Substitutions in a nanobody directed at a Klenkia DUF5753 domain-containing protein

The starting design is a 121-residue nanobody (VHH) that has no reliably defined position on its target, a DUF5753 domain-containing protein from Klenkia, of which the sequence here may be one domain. Every structure and binding effect described is a computational prediction, not a measurement.

Target sequence: MTAPLPAHEVHREHLAEVVPLPVRSTPVVPLALAAELTSVSDKLLWVEYLTLGGTADLERFRAHLQQPDPAAAEHEVVLEALEAVLADEDVPVRVR

Starting nanobody: QVQLVESGGGLVQAGGSLRLSCTASGYTVSTAINAWYRQAPGKERELVAAIFTNGSTNYADSVKGRFTISRDNTKNTVSLQMDSLKPEDTAVYYCNAYVYDSSGRDGESFWGQGTQVTVSS

Modelled complex:
């Protein structure tokens, strides 16, 4: 009992293997755009920042969002907080 | 040189539909983050919808389920289908693109001049 093998699937195997898929990478967005993409309030974002080890108070945190200083000690943790909340919102981006 | 030109705005009755179009030149829409923003009189500009390079989308809560962002790589356009329009949707709508440089880590934001949408009750 032999089922016929579909000959055209062998040919389709080669064609299917060469079908290009789009190169996908996680978008890199600036801090200002990331802050516009999230629906989370500044205060909730600040709570996430604190959870990740941030030490700035809310006033200093808000100031950093308005005018980022990449040399500031809080900068990297602010970026991580934005990435985390956006990932939870199904907007997976890298923030710089 | 990047340019964005909006069209499709106008006056529509509540519950109606409009389709906005943004014709892009100087970049390929699939390589950028394309977005629609809006600004009503006396209010701050707000993000309405975005479409990312990987094709995923994001919407403001106020428009979710009513608006659909899309792009057409053949025509190099970004569109916003707006259904079930409300008077609260009345605003100037701006096309925006965040266009990456050759490194893919940095980029620049570009804006159209805006198109008026007016929803009457």
């Amino acid at each position: 009992m032999t089922a016929p093998l579909p000959a055209h699937e062998v040919h389709r195997e080669h064609l299917a293997e060469v079908v290009p898929l789009p190169v996908r990478s996680t978008p890199v967005v600036p801090l200002a755009l990331a802050a516009e993409l999230t629906s989370v309030s500044d205060k909730l974002l600040w709570v996430e920042y604190l959870t990740l080890g941030g030490t700035a108070d809310l006033e200093r945190f808000r100031a950093h969002l308005q005018q980022p200083d990449p040399a500031a000690a809080e900068h990297e943790v602010v970026l991580e907080a934005l990435e985390a909340v956006l990932a939870d919102e199904d907007v997976p981006v890298r923030v710089r | 040189q990047v340019q964005l030109v909006e069209s499709g705005g106008g006056l529509v009755q509540a519950g109606g539909s409009l389709r906005l179009s943004c014709t892009a030149s100087g970049y390929t829409v699939s390589t950028a983050i394309n977005a629609w923003y809006r600004q009503a009189p006396g209010k701050e500009r707000e993000l309405v919808a975005a479409i990312f390079t990987n094709g995923s989308t994001n919407y403001a809560d106020s428009v979710k389920g009513r608006f659909t962002i899309s792009r057409d790589n053949t025509k190099n356009t970004v569109s916003l289908q707006m259904d079930s329009l409300k008077p609260e949707d009345t605003a100037v709508y701006y096309c925006n693109a965040y266009v990456y440089d050759s490194s893919g880590r940095d980029g620049e934001s570009f804006w159209g001049q805006g198109t008026q949408v007016t929803v009457s009750s």

Residues are numbered sequentially along each chain, not by an antibody scheme, and belong to the nanobody unless marked as the target's. Each mutant is made from, and compared with, the best design so far, called the template.

N58V and G104F replace a polar CDR2 residue and a CDR3 glycine with hydrophobic residues. With the template unplaced, neither original has assignable contacts. If tested, this mutant is predicted to come out behind the template. Its own placement is also uncertain, so contacts do not explain the loss.

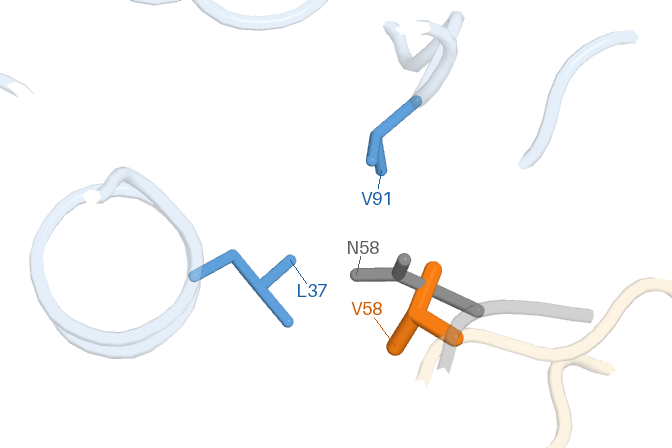
N58V near target L37 and V91, with the old side chain in gray, the new one in orange and target residues in blue. Here and below, any dashes link polar atoms that lie close in one sampled model; some don't hold up in repeat predictions, and the text doesn't count them.

N54W exchanges a small CDR2 amide, whose partners are unknown, for a bulky indole. With this substitution, the template is expected to remain the better binder. The added aromatic surface does not settle the nanobody on a site.

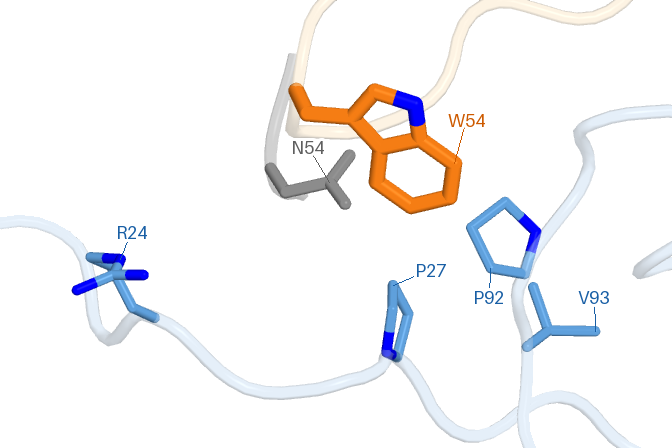
N54W with target R24, P27, P92 and V93.

I33L moves the branch point of a CDR1 side chain while preserving its size and hydrophobicity. The prediction is that binding holds about steady. The pose stays unresolved, and the similarity of the two isomers may account for the result. The template keeps I33.

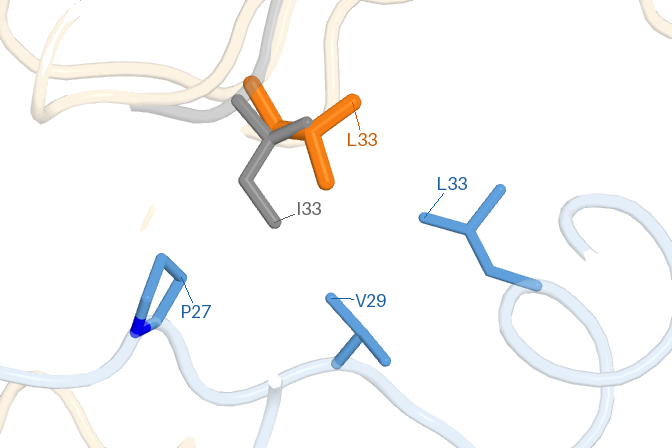
I33L with target P27, V29 and L33.

T53D puts a negative charge in CDR2, and G104F accompanies it in CDR3. In a test, the pair would be expected to fall behind the template. No dependable interface emerges. Both mutants carrying G104F have a second substitution, so the phenylalanine cannot be singled out.

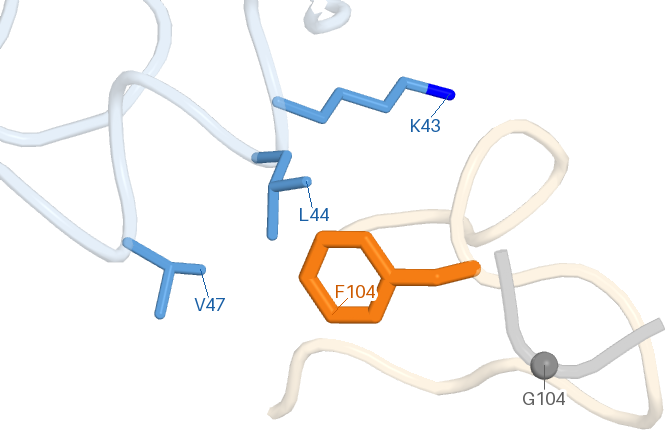
G104F with target K43, L44 and V47, the old binder overlaid on the new pose.

N54R and N58F replace two CDR2 amides with a cation and an aromatic ring, while G107E adds an acid to CDR3. If these go ahead, the template is predicted to be the stronger binder. The mutant's orientation is too uncertain to identify partners for either new charge.

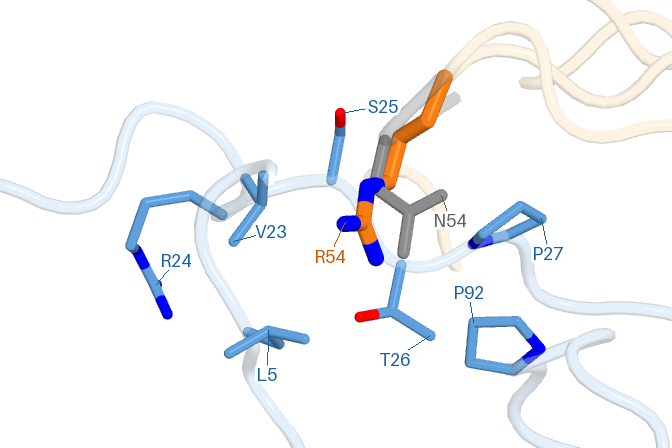
N54R with target L5, V23 to P27, and P92.

N54H introduces an imidazole in CDR2, and G104A adds a methyl group in CDR3. The computed result is that binding deteriorates. Alanine allows fewer backbone conformations than glycine, but without a settled complex the cause remains open.

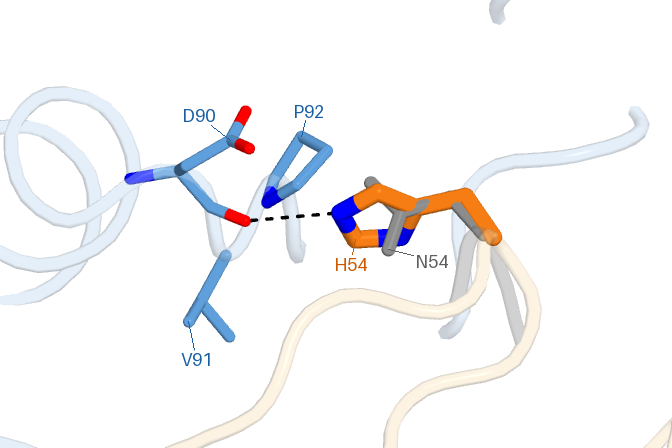
N54H with target D90, V91 and P92, the old binder overlaid on the new pose.

A50N makes a small CDR2 residue larger and polar, while Y98K and D106Y remove one CDR3 ring, add another and make the loop more positive. If tested, the combination should trail the template, according to the prediction. There are no trustworthy contacts with which to apportion the effect.

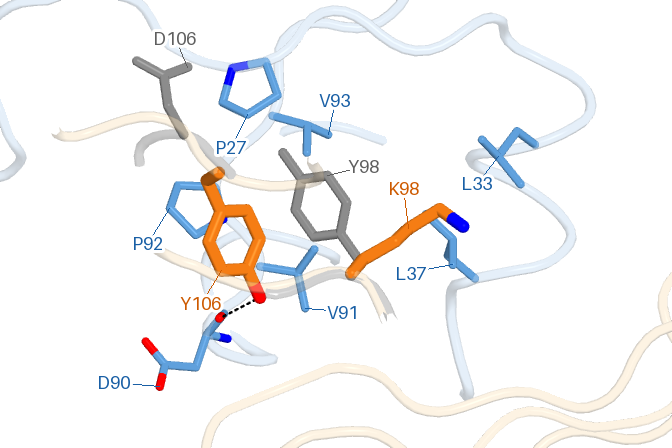
D106Y and Y98K with target P27, L33, L37 and D90 to V93, the old binder overlaid on the new pose.

T53W enlarges a CDR2 side chain, Y98I trades a CDR3 ring for a branched aliphatic group, and R105N removes a positive charge. With these in place, the template is modelled as the better binder. This mutant also lacks a clear docking site.

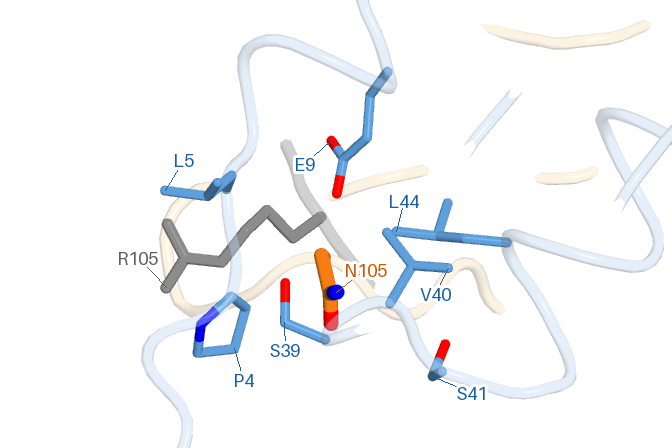
R105N with target P4, L5, E9, S39 to S41 and L44, the old binder overlaid on the new pose.

N54E lengthens the CDR2 side chain and gives it a negative charge. The upshot is weaker predicted binding, again without a defined interface. Because glutamate and tryptophan both lose as single substitutions, the position may prefer the compact, neutral amide of asparagine.

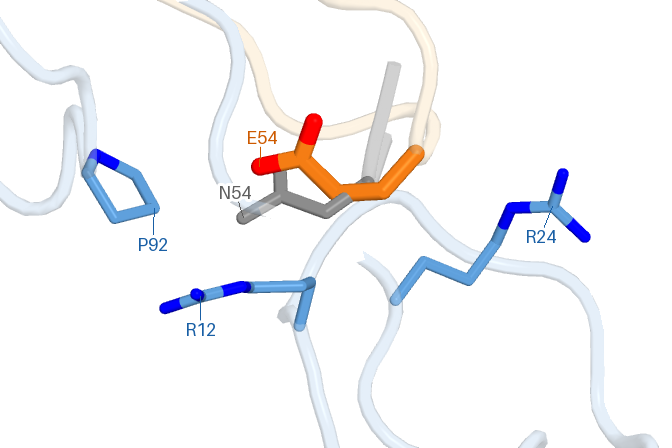
N54E with target R12, R24 and P92.

I33T makes CDR1 more polar, while T53L adds hydrophobic bulk to CDR2 and G55S replaces that loop's glycine. Put to a test, this mutant is expected to finish behind the template. Losing glycine could strain the CDR2 turn, although neither a firm pose nor a single substitution supports that inference.

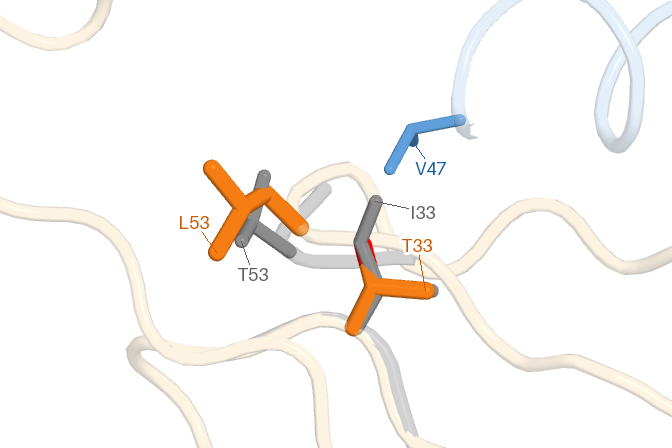
I33T and T53L with target V47, the old binder overlaid on the new pose.

N54D converts the CDR2 amide to an acid of similar shape, and R105S shortens and neutralizes a CDR3 side chain. If both are made, the template is predicted to keep its advantage. The nanobody becomes more negative, which might disfavor an already acidic target, but its location remains undetermined.

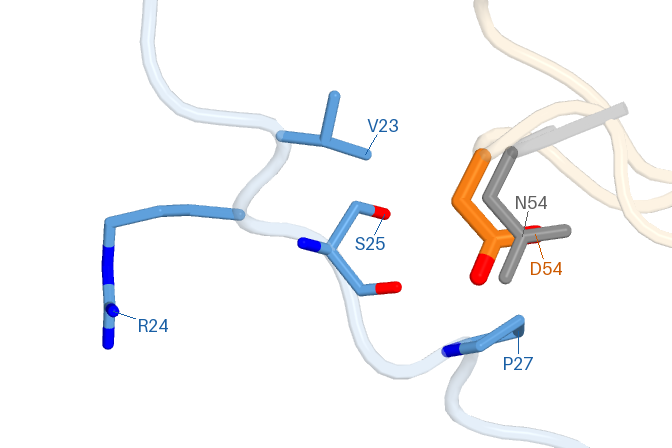
N54D with target V23, R24, S25 and P27.

A50Y places a large ring at the base of CDR2, and Y98F removes a hydroxyl from CDR3. In the calculation, binding worsens. No secure arrangement of the two proteins is available to distinguish crowding at position 50 from a need for the hydroxyl at 98.

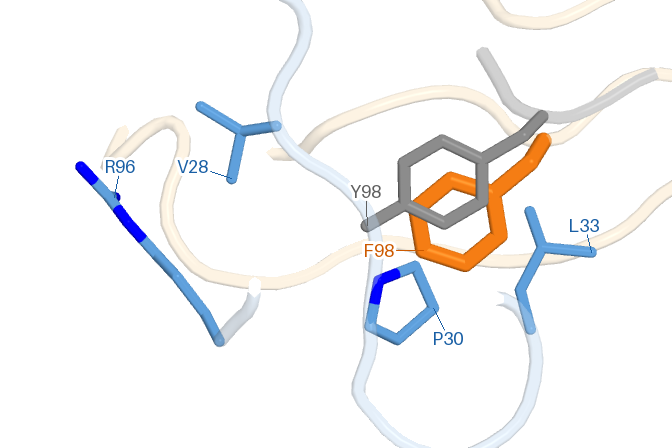
Y98F with target V28, P30, L33 and R96.

G107L gives a flexible CDR3 position a branched hydrophobic side chain. If tested, it is predicted to rank below the template. Contacts remain unassigned. The loop may need glycine's conformational freedom here, which would also fit the mutant containing G107E.

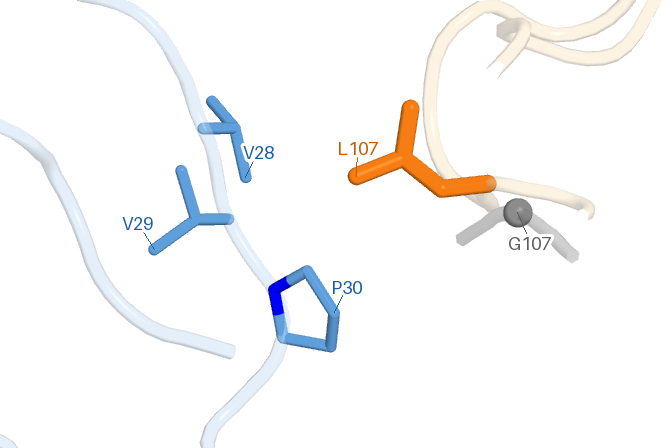
G107L with target V28, V29 and P30.

Y100F removes the hydroxyl from a CDR3 tyrosine that has no established target partner. If it goes ahead, the template is predicted to be outperformed by a wide margin. The nanobody now adopts a defined pose, with F100 resting against target P27 and V29, where a loop runs into a strand. Both side chains are nonpolar, so phenylalanine plausibly covers them without the cost of burying a hydroxyl. The gain belongs to this single substitution, and the mutant becomes the template.

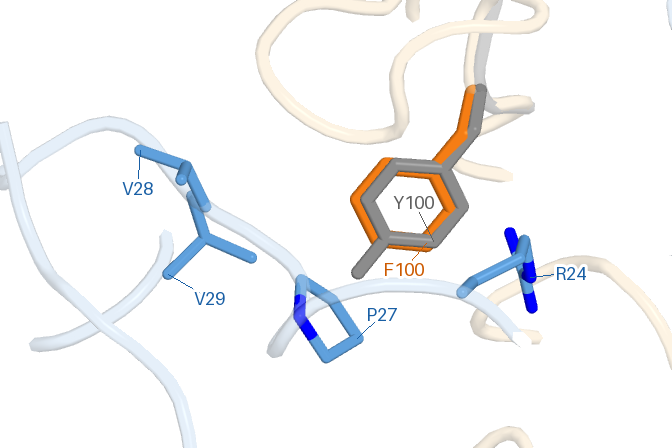
Y100F with target R24, P27, V28 and V29, the old binder overlaid on the new pose.

G104Y and R105E alter adjacent CDR3 residues. In the template, G104 forms a backbone-to-backbone hydrogen bond with target V28, while R105 lies against that valine and has a backbone hydrogen bond to target R96. The prediction for the pair is that binding improves.

Y104 retains the backbone bond and adds packing against target P27. E105 still touches target V28, but the bond to target R96 disappears, as does a salt bridge between D106 and that arginine. The added ring contact may outweigh these losses, although the two substitutions are not separated. The earlier losses with phenylalanine or alanine at 104 involve other substitutions and a template lacking F100, so they say little about this setting. G104Y and R105E are both carried forward.

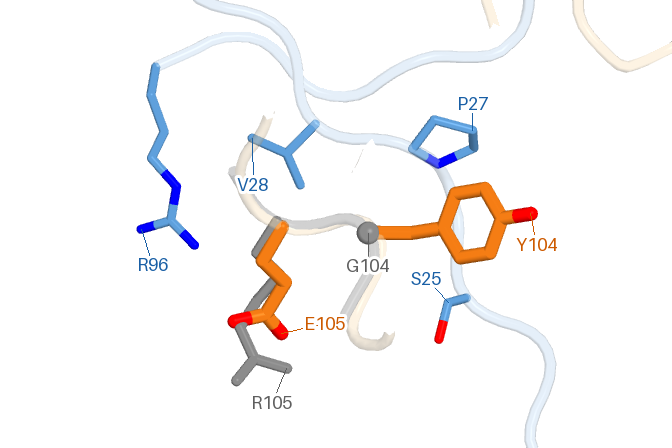
G104Y and R105E with target S25, P27, V28 and R96.

F52I and N58K in CDR2 are combined with D106N in CDR3. Beforehand, F52 sits against target L37 and V91, N58 hydrogen-bonds to the backbone of target L37, and D106 has no persistent partner on the target. If tested, this mutant is expected to come out far ahead of the template.

I52 reaches the same two hydrophobic residues with a smaller side chain. K58 forms a salt bridge with target E89, hydrogen-bonds to target S39 and lies along target V91, while N106 gains a hydrogen bond to target R96. Elsewhere, framework L47 comes against target E36, whereas packing is lost between I33 and target L37 and between S56 and target D90. Lysine probably suits its site because its hydrocarbon stem can cover a valine while its charged tip reaches an acid. The gain cannot be credited to any one substitution, and all three enter the template.

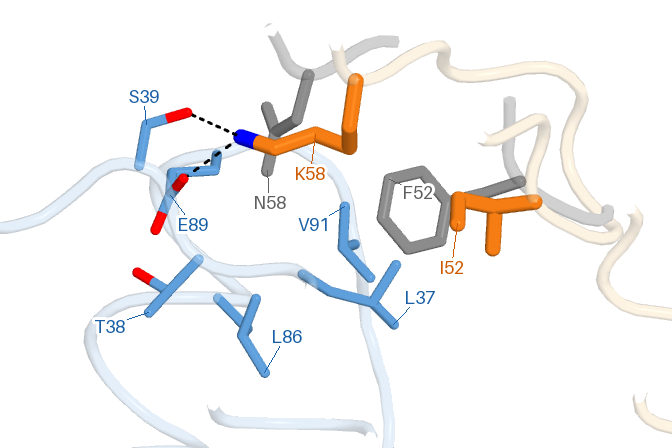
N58K and F52I with target L37, T38, S39, L86, E89 and V91.

I52V and T53V in CDR2 are combined with F100Q in CDR3. In the template, I52 contacts target L37 and V91, T53 only grazes target P27, and F100 covers target P27 and V29. If these substitutions go ahead, the template is predicted to be much the better binder.

The shorter V52 keeps target V91 but no longer reaches target L37, and V53 settles against target P27. Q100 also touches that proline and hydrogen-bonds to the backbone of target V28, but gives up target V29. Y98 picks up contact with target V29, while E105 loses its packing against target V28. A likely reading is that the new contacts do not repay the loss of hydrophobic coverage at 52 and 100, though the individual costs are unknown. None of the three is retained.

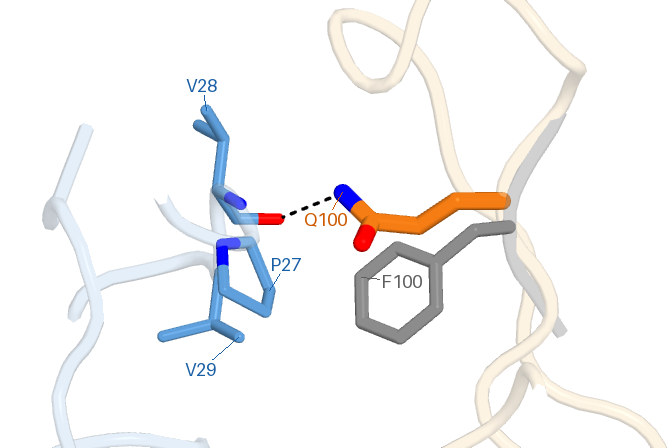
F100Q with target P27, V28 and V29.

The best design overall carries F52I, N58K, Y100F, G104Y, R105E and D106N. It has a confidently modelled interface and is predicted to bind far better than the starting nanobody.

Final nanobody: QVQLVESGGGLVQAGGSLRLSCTASGYTVSTAINAWYRQAPGKERELVAAIITNGSTKYADSVKGRFTISRDNTKNTVSLQMDSLKPEDTAVYYCNAYVFDSSYENGESFWGQGTQVTVSS

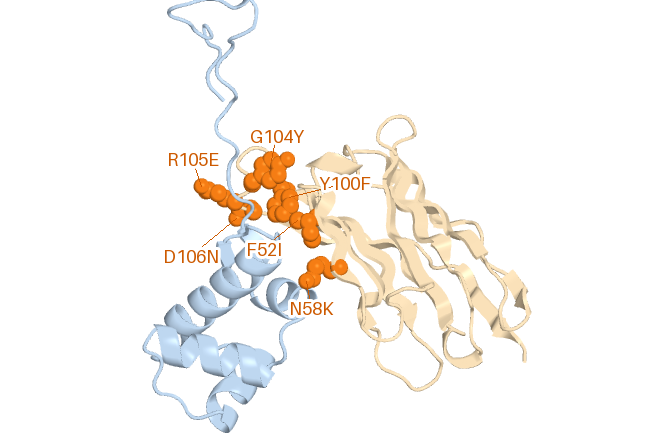
The whole final complex, with the target in pale blue, the nanobody in pale orange and side chains that differ from the start as orange spheres.

The predictions favor a binder that covers the target's nonpolar stretch from P27 to P30 with aromatic CDR3 residues. Phenylalanine at 100, against target P27 and V29, has the clearest support because its advantage over tyrosine is seen in isolation. Y98 covers target P30 and L33, and Y104 combines packing against target P27 with a backbone bond to target V28. Beside them, E105 contacts target V28, and a neutral amide at 106 hydrogen-bonds to target R96.

On the rest of the site, the predictions favor an aliphatic residue at 52 large enough to span target L37 and V91, and a long cationic residue at 58 that reaches target E89 and S39. The small polar side chains of N54 and S56 hydrogen-bond to target D90, while framework Y37 and L47 meet helical target E36, the tyrosine also through a hydrogen bond.

The predictions argue against replacing N54 or G107, since every mutant that does so loses ground, including single substitutions. They also disfavor tyrosine at 100. Glutamine at 100, valine at 52 and replacements of A50, T53 or Y98 warrant caution, but that evidence comes only from mutants with several substitutions at once.